User: What chemical problem does this site on the Sphingomonas SOS response-associated peptidase family protein pose for a binder?

Reply: It mixes strands, loops and helices, with nonpolar side chains among charged ones. A binder must cover the nonpolar surface while giving partners to the polar groups it takes out of water. The structures and binding outcomes here are all computed, not measured.

User: The target sequence is: MRRWSCPGPTGKPVYNFRSEGRTFDSGRVLIVADGFYEFTDPPPVEGAPKKRPKSKWLFTMPDRPFFCIAGLLRNDATVGEAYTMLTTSPGPDIAPYHDRQIVVLGRADWAKWLNPAVPAGDILRPAPAGTLKVTQVR

The starting 84-residue minibinder is: QEYEPTSSIIRPLKNPEDAIKALEEILKVPEDAYIIFPGSDNGGFFPVYGREGIKRVFHPNDDDDDDELAKKYEKAFKEALKKQ

Co-folded model of the target and the binder:
């Protein structure tokens, strides 16, 4: 399965899709993970090299061995069958690290997201504080 | 302009045993489902559409490590679905 492409400076496909105001009547998928990474620039330090490795942050659900991310599977006219991760504005756990958030689904929301009769807006929301644990791993 | 660059990199499940446990839990949900198991660089997956279908999933870059993982998951999922 190909990822949905959006042209970027590196030429590699990069896939997130802003979910606000959309219904997603078909193609809803669960994307399985046990965590995800976000990256930030390291703080400025006098005398440090201009180009330093990004800080790497691991986000996990503290009460589960794995979780699901809300995704969309579509047959795109340009790239064919592909999936994307849906995003919202960031919740409190993500906001210090990134200005968007992939939608993490707790166990109770898996069936709701897969059911097209459940409005997407009831599910695709920023996660409340405490949903994700953050650990710096680089 | 709904598409955006992603910085978010999924940490995939480490092995097929964990993927089977995840699949078995998700299949308790009564809806037919497409379930994606990402590989490296957010690629490589097995769609599962209820108990009737497993489609071959391509990693977009044909990475050998992700392709081998996809084959292991496909085999394991087919075996798990036979027990359903």
């Amino acid at each position: 399965m190909r990822r949905w492409s959006c042209p970027g400076p590196t030429g590699k496909p990069v896939y997130n899709f802003r979910s606000e105001g959309r219904t997603f009547d078909s193609g809803r998928v669960l994307i399985v993970a046990d965590g995800f990474y976000e990256f930030t620039d390291p703080p400025p330090v006098e005398g440090a090299p201009k180009k330093r490795p990004k800080s790497k942050w691991l986000f996990t659900m503290p009460d589960r061995p794995f979780f699901c991310i809300a995704g969309l599977l579509r047959n795109d006219a340009t790239v064919g069958e592909a999936y994307t991760m849906l995003t919202t504005s960031p919740g409190p756990d993500i906001a210090p690290y990134h200005d968007r958030q992939i939608v993490v689904l707790g166990r109770a929301d898996w069936a709701k997201w897969l059911n097209p009769a459940v409005p997407a807006g009831d599910i695709l929301r920023p996660a409340p504080a405490g949903t994700l644990k953050v650990t710096q791993v680089r | 302009q709904e598409y955006e660059p992603t910085s978010s990199i999924i940490r995939p499940l480490k092995n097929p045993e964990d993927a089977i446990k995840a699949l078995e839990e998700i299949l308790k949900v009564p809806e037919d489902a497409y379930i994606i198991f990402p590989g490296s660089d957010n690629g490589g997956f097995f769609p599962v559409y209820g108990r009737e279908g497993i489609k071959r999933v391509f990693h977009p870059n044909d990475d050998d490590d992700d392709d081998e993982l996809a084959k292991k998951y496909e085999k394991a999922f087919k075996e798990a679905l036979k027990k359903q």

What does the binder mutant E4M/P38W/N42Q do?

Reply: Predicted binding is far weaker, and the complex cannot be modelled with confidence. Originally, binder Glu4 forms salt bridges with target Arg18 and Arg100, and binder Pro38 rests against target Ile31. Methionine removes the charge and tryptophan may crowd Ile31, but neither can be blamed individually. The starting design remains the current lead.

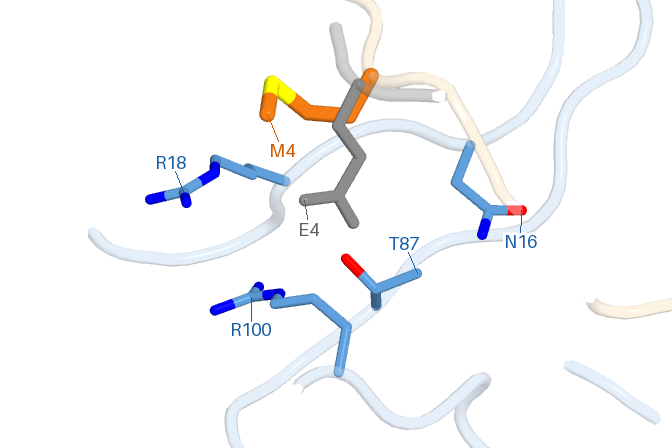
E4M is shown near target Asn16, Arg18, Thr87 and Arg100, with the old side chain gray, the new one orange and target residues blue. In every panel, a dashed line is a polar contact in that particular model; a bond that most other predictions lack is treated as absent in the text.

User: What about E2D/S8T/E31Y?

Reply: Predicted affinity increases, and this becomes the current lead. Binder Thr8 keeps serine's hydrogen bond to target Glu38 and adds contact with Phe36 and Ile102, plausibly through its extra methyl group. Binder Tyr31 reaches target Ala111 and hydrogen-bonds to Asn115, while Asp2 preserves the salt bridge to target Arg22. Any of these replacements could contribute.

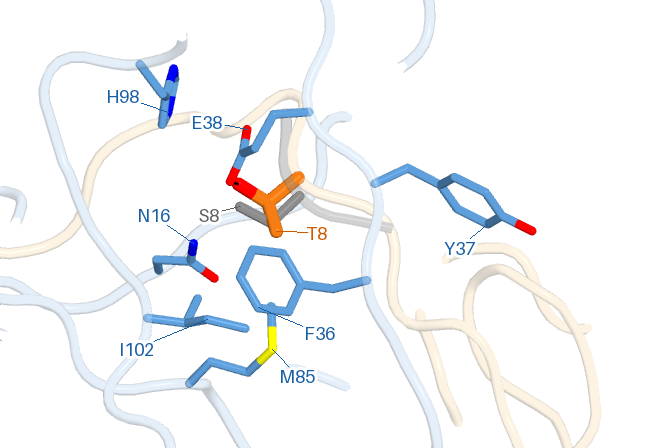
S8T is shown with target Phe36, Glu38, Met85 and Ile102.

User: How does E25R/F58M compare with the current lead?

Reply: It is expected to hurt. Glu25, on the binder's helix, pairs with target Arg64 and Arg107. Arginine instead puts a positive charge beside Arg107, and the binder moves, which suggests repulsion. Met58 also loses phenylalanine's slight contact with target Tyr83.

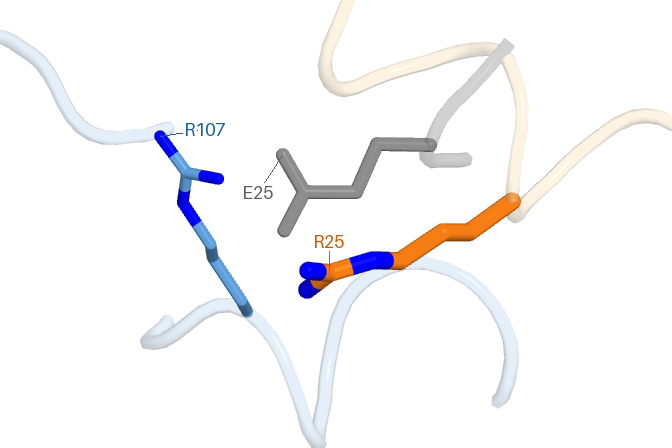
E25R is shown near target Arg107, with the old binder laid onto the new pose.

User: And Y3M/I26W/I36F/F37R?

Reply: This brings a large predicted loss. Binder Met3 lacks tyrosine's hydrogen bond to target Arg74. Binder Phe36 loses isoleucine's backbone bonds to target Leu30 and Val32, and Arg37 leaves Val32. On the binder's helix, Trp26 still meets target Trp110 but no longer Phe66. The binder repositions, probably because its strand pairing is disrupted.

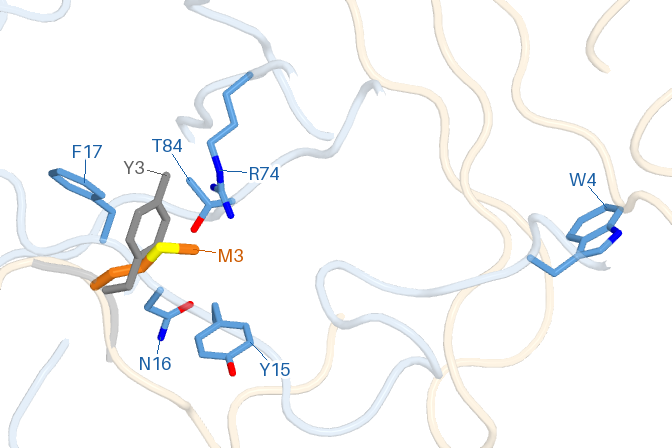
Y3M is shown with target Tyr15, Phe17, Arg74 and Thr84.

User: What happens with D2E/P5K/I35G/P60D?

Reply: Predicted binding is much weaker. Binder Glu2 loses aspartate's bonds to target Arg18 and Arg22, Lys5 leaves target Tyr15, and the binder settles differently. Glutamate works at position 2 in the starting design, so I suspect the other replacements: removing prolines and putting glycine in a strand could loosen the backbone.

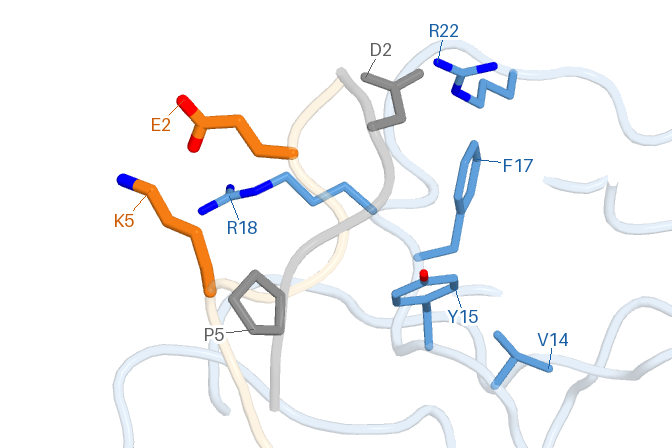
D2E and P5K are shown with target Tyr15, Phe17, Arg18 and Arg22.

User: What does G43A/H59F do?

Reply: It is predicted to be tolerated, with essentially no change. Neither binder loop position holds a lasting contact with the target before or after, which may explain the indifference. The current lead stays.

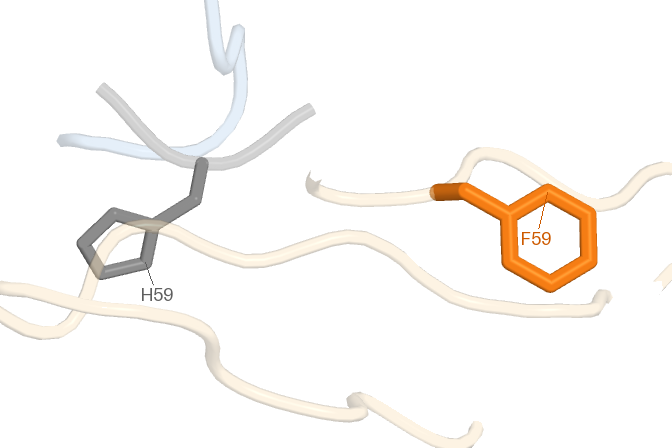
H59F is shown with no target residue close enough to draw.

User: And G39S/N42Q/H59F/N61V?

Reply: This is predicted to be advantageous, and all four replacements enter the current lead. Binder Gln42 now brushes target Arg2, Arg3, Pro9 and Val14, perhaps because it is longer than asparagine. The other three make no persistent contact, so the interface explains little of the gain.

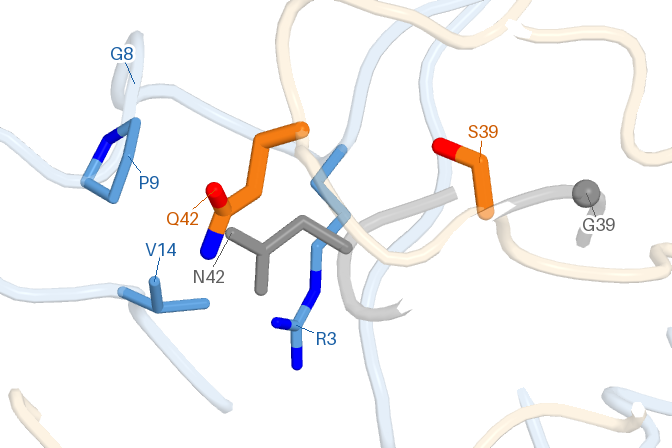
N42Q and G39S are shown with target Arg3, Gly8, Pro9 and Val14.

User: How does T6W/T8Y/Y31L/F58L fare?

Reply: Predicted affinity decreases. Binder Tyr8 gains hydrogen bonds to target His98 and the backbone of Arg100 and Gln101. However, Trp6 loses threonine's bonds to target Val14 and Asn16, Leu31 loses the bond to target Asn115, and Leu58 leaves target Met1. The new contacts apparently fail to repay those given up.

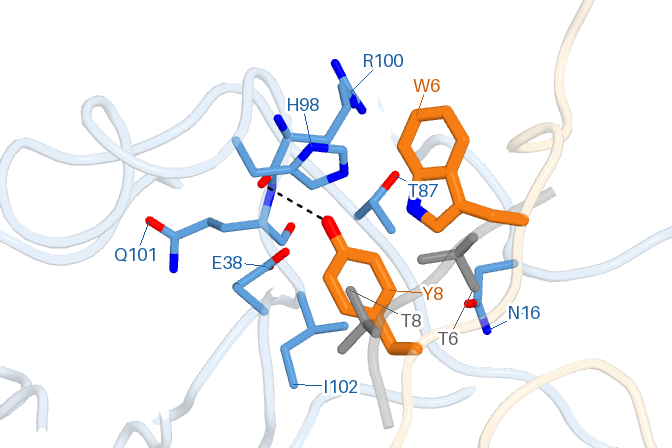
T8Y and T6W are shown with target Asn16, Glu38, His98, Arg100 and Gln101.

User: What about Y31W/I35L?

Reply: Predicted binding is weaker. Binder Trp31 still touches target Ala111 and Asn115 but loses tyrosine's hydrogen bond and its contact with Leu114. Binder Leu35 sits more firmly against target Leu30. The missing hydroxyl may matter, though leucine also favors strands less than isoleucine does.

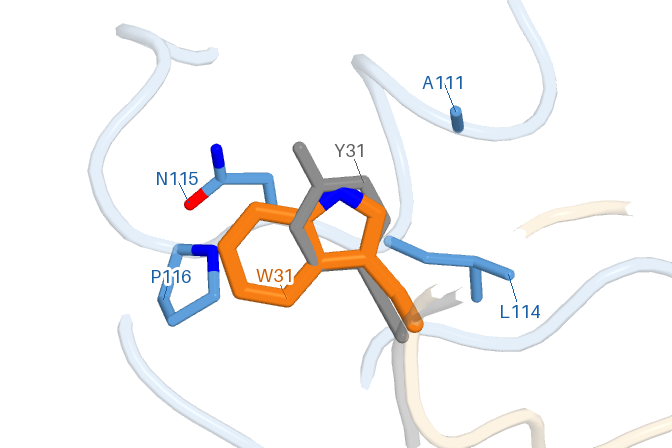
Y31W is shown with target Ala111, Leu114, Asn115 and Pro116.

User: And E4R/R11W?

Reply: The result is a large predicted loss. Binder Arg4 places a like charge beside target Arg18, where glutamate forms a salt bridge. Binder Trp11 gives up arginine's salt bridge to target Asp34, its backbone bonds to Asp34 and Gly35, and its contact with Tyr37 and Leu58. Either disruption could be costly.

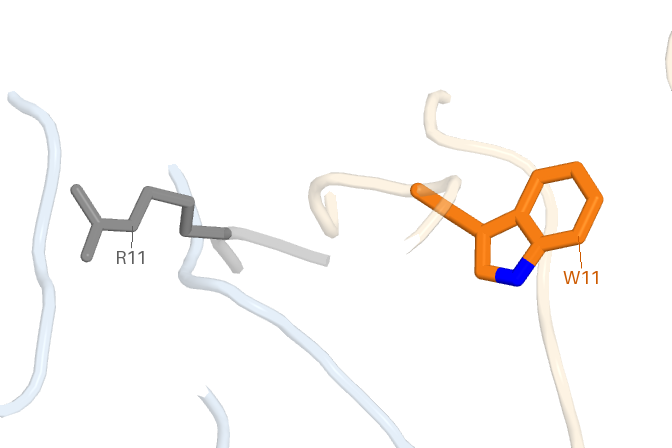
R11W is shown with no target residue close enough to draw.

User: What does I10P/K55R do?

Reply: It gives a predicted gain and becomes the current lead. Binder Pro10 keeps isoleucine's contact with target Met85 but loses Ile69, and position 55 stays clear of the target. Nearby, binder Thr8 gains a backbone hydrogen bond to target Arg3. Proline may hold this segment in a suitable shape, though its effect is not isolated.

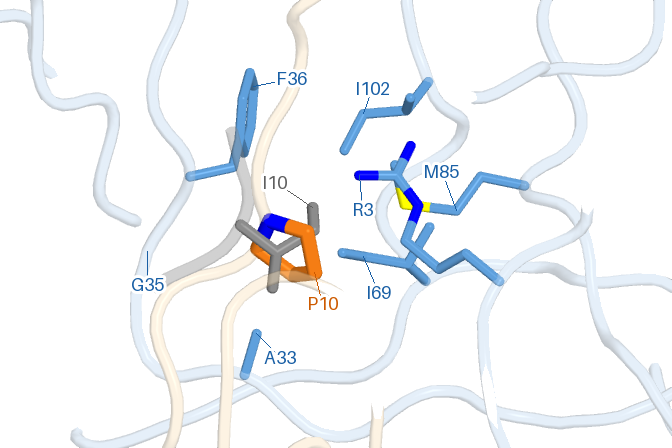
I10P is shown with target Arg3, Ile69, Met85 and Ile102.

User: How about Y3F/Y31F/I35V/F37Y?

Reply: Predicted affinity decreases sharply. Without the hydroxyl, binder Phe3 cannot hydrogen-bond to target Arg74, and it also leaves Trp4. Binder Val35 only grazes target Leu30, while Phe31 meets target Leu114 and Pro116, and Tyr37 retains target Val32. The binder's backbone bond from Gly44 to target Met1 also disappears, so several losses may add up.

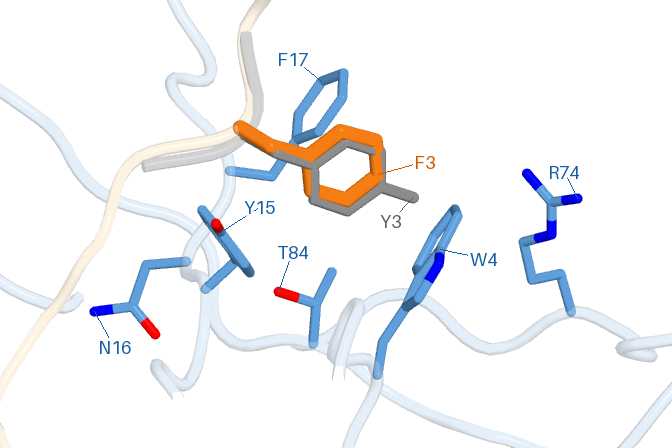
Y3F is shown with target Trp4, Tyr15, Phe17, Arg74 and Thr84.

User: And R11K/V48I?

Reply: It is predicted to be very damaging. Yet binder Lys11 keeps arginine's backbone bonds and its salt bridge to target Asp34, and Ile48 adds contact with target Leu73. The local contacts do not explain the result. Farther away, binder Leu27 lets go of target Trp110 and Ala111, which may contribute.

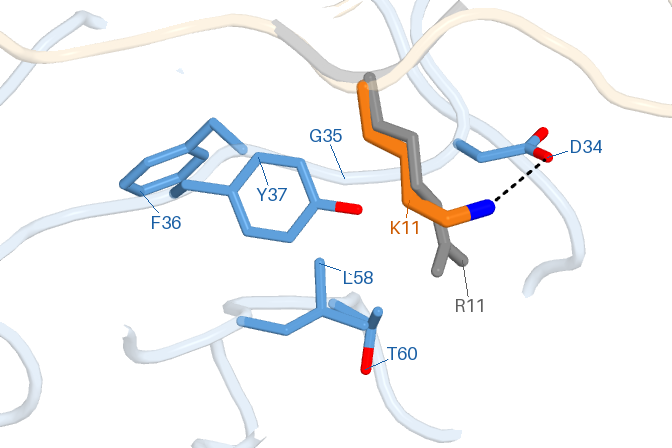
R11K is shown with target Asp34, Gly35, Tyr37 and Leu58.

User: What happens with E4D/D18R/L23E/I36L?

Reply: Predicted binding is far weaker, and the binder changes position. Its Asp4 forms a salt bridge with target Arg100 rather than Arg18. Binder Glu23 loses leucine's contact with target Trp110, Leu36 keeps its backbone bonds but leaves target Met1, and Arg18 only skims target Pro65. Putting a charge where leucine covers tryptophan is one plausible cost.

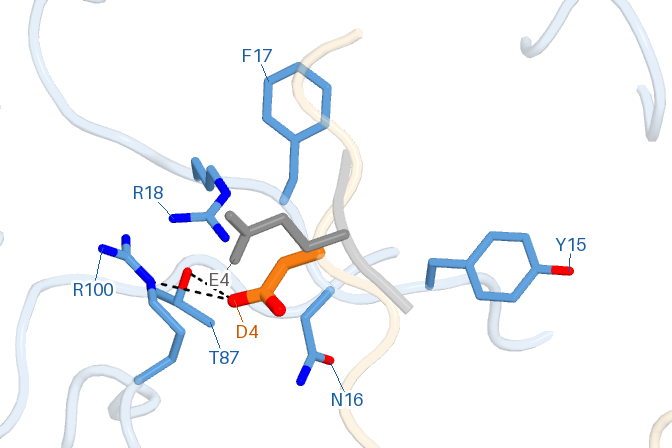
E4D is shown with target Asn16, Arg18, Thr87 and Arg100.

User: What about I26F/V57A?

Reply: This is expected to hurt badly. Binder Ile26 lies against target Arg107 and Trp110, whereas phenylalanine meets Leu114 instead. Its neighbor Leu27 loses target Trp110, Ala111 and Leu114, suggesting that the ring displaces it. Binder position 57 has no lasting target contact either way, though alanine could affect the fold.

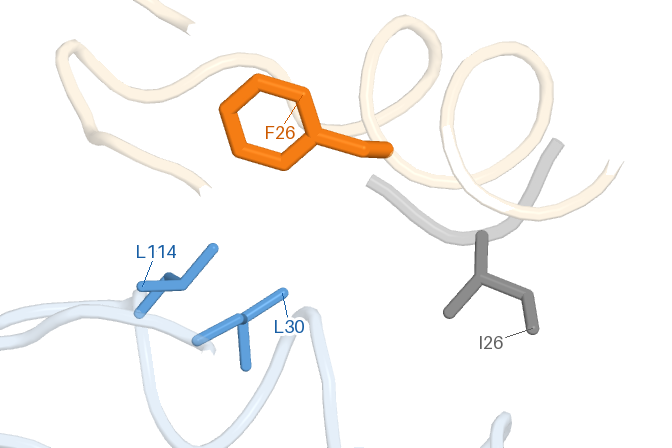
I26F is shown with target Leu30 and Leu114, the old binder laid onto the new pose.

User: And R11K/I26F?

Reply: Again there is a large predicted loss. Binder Lys11 retains its bonds to target Asp34 and Gly35, while Phe26 again trades target Arg107 and Trp110 for Leu114, and Leu27 loses the same contacts. The repetition points toward a poor fit for phenylalanine, but both replacements also appear in other weaker mutants, and neither is tested alone.

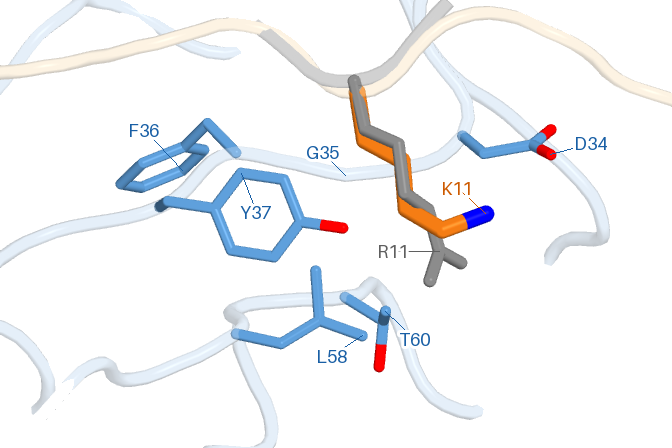
R11K is shown beside target Asp34, Gly35, Tyr37 and Leu58.

User: How does P5T/I9V/L23I/D62Q do?

Reply: Predicted affinity decreases greatly, and the binder sits differently. Its shorter Val9 keeps target Tyr37 but no longer reaches Phe39. Binder Ile23 leaves target Trp110, and neutral Gln62 loses aspartate's salt bridge to target Arg2, while Thr5 keeps target Tyr15. Even conservative replacements seem able to shed useful contacts.

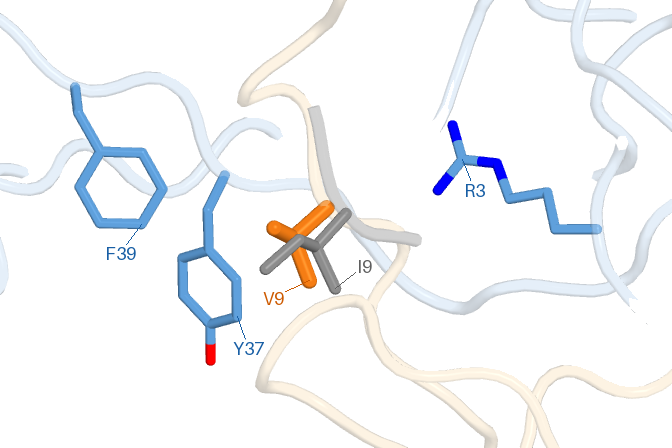
I9V is shown with target Arg3, Tyr37 and Phe39.

User: And I9K/R11K/L27F/Y31E?

Reply: Predicted binding is much weaker, with the binder displaced. Its Lys9 keeps the backbone bond to target Tyr37 but loses the side-chain contact, while Lys11 still pairs with target Asp34. Binder Phe27 leaves target Trp110, and Glu31 loses tyrosine's light contacts. Poorer cover of the target's aromatic rings is a possible cause.

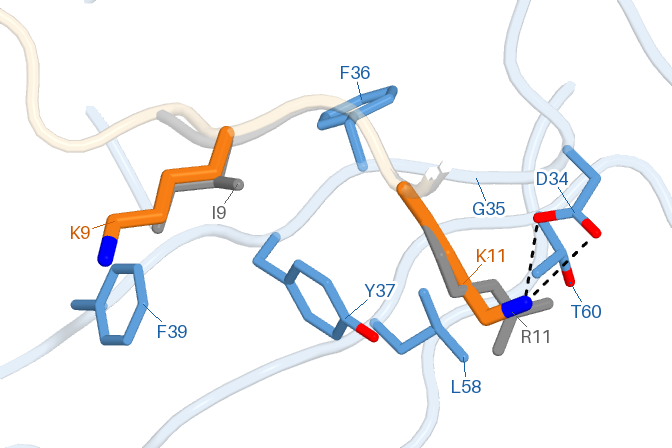
R11K and I9K are shown with target Asp34, Tyr37, Phe39 and Leu58.

User: Which design is best overall?

Reply: The one combining E2D/S8T/E31Y, G39S/N42Q/H59F/N61V and I10P/K55R. Its predicted binding is far stronger than the starting design's, and its interface is modelled with confidence.

Its sequence is: QDYEPTSTIPRPLKNPEDAIKALEEILKVPYDAYIIFPSSDQGGFFPVYGREGIRRVFFPVDDDDDDELAKKYEKAFKEALKKQ

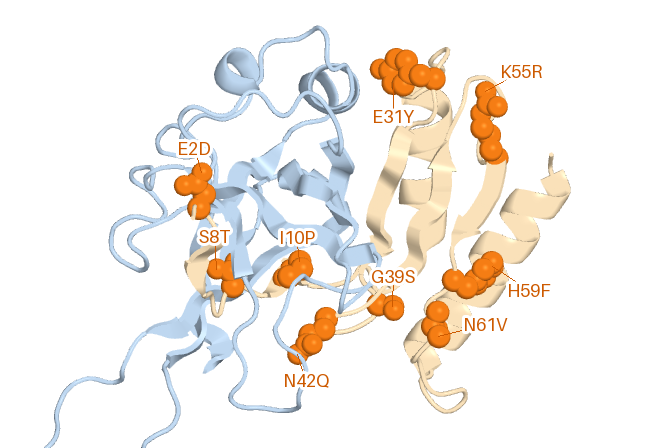
The whole final complex is shown with the target pale blue, the binder pale orange and side chains that differ from the start as orange spheres.

User: What does this target want from a binder?

Reply: The predictions favor extended backbone pairing: binder residues 2, 4 and 6 with target Arg18, Asn16 and Val14; 9 and 11 with target Tyr37, Gly35 and Asp34; 34 and 36 with target Leu30 and Val32; and 42 and 44 with target Arg3 and Met1.

Among polar side chains, they favor acids at binder positions 2, 4 and 62, facing target Arg22, Arg18 and Arg2, and arginine at 11, facing Asp34. Binder Tyr3, Thr6 and Thr8 supply hydrogen bonds to target Arg74, Asn16 and Glu38. Tyrosine at 31 also accompanies a predicted gain, though its final contacts are light.

For nonpolar cover, they favor binder Ile9 against target Tyr37 and Phe39, Pro10 against Met85, Ile36 against Val29 and Ile31, and Leu23, Ile26 and Leu27 around Trp110.

They disfavor positive charge at binder positions 4 and 25, aromatic rings at 6, 26 and 27, and replacing Arg11, even with lysine. Because every mutant combines replacements, these preferences remain inferences.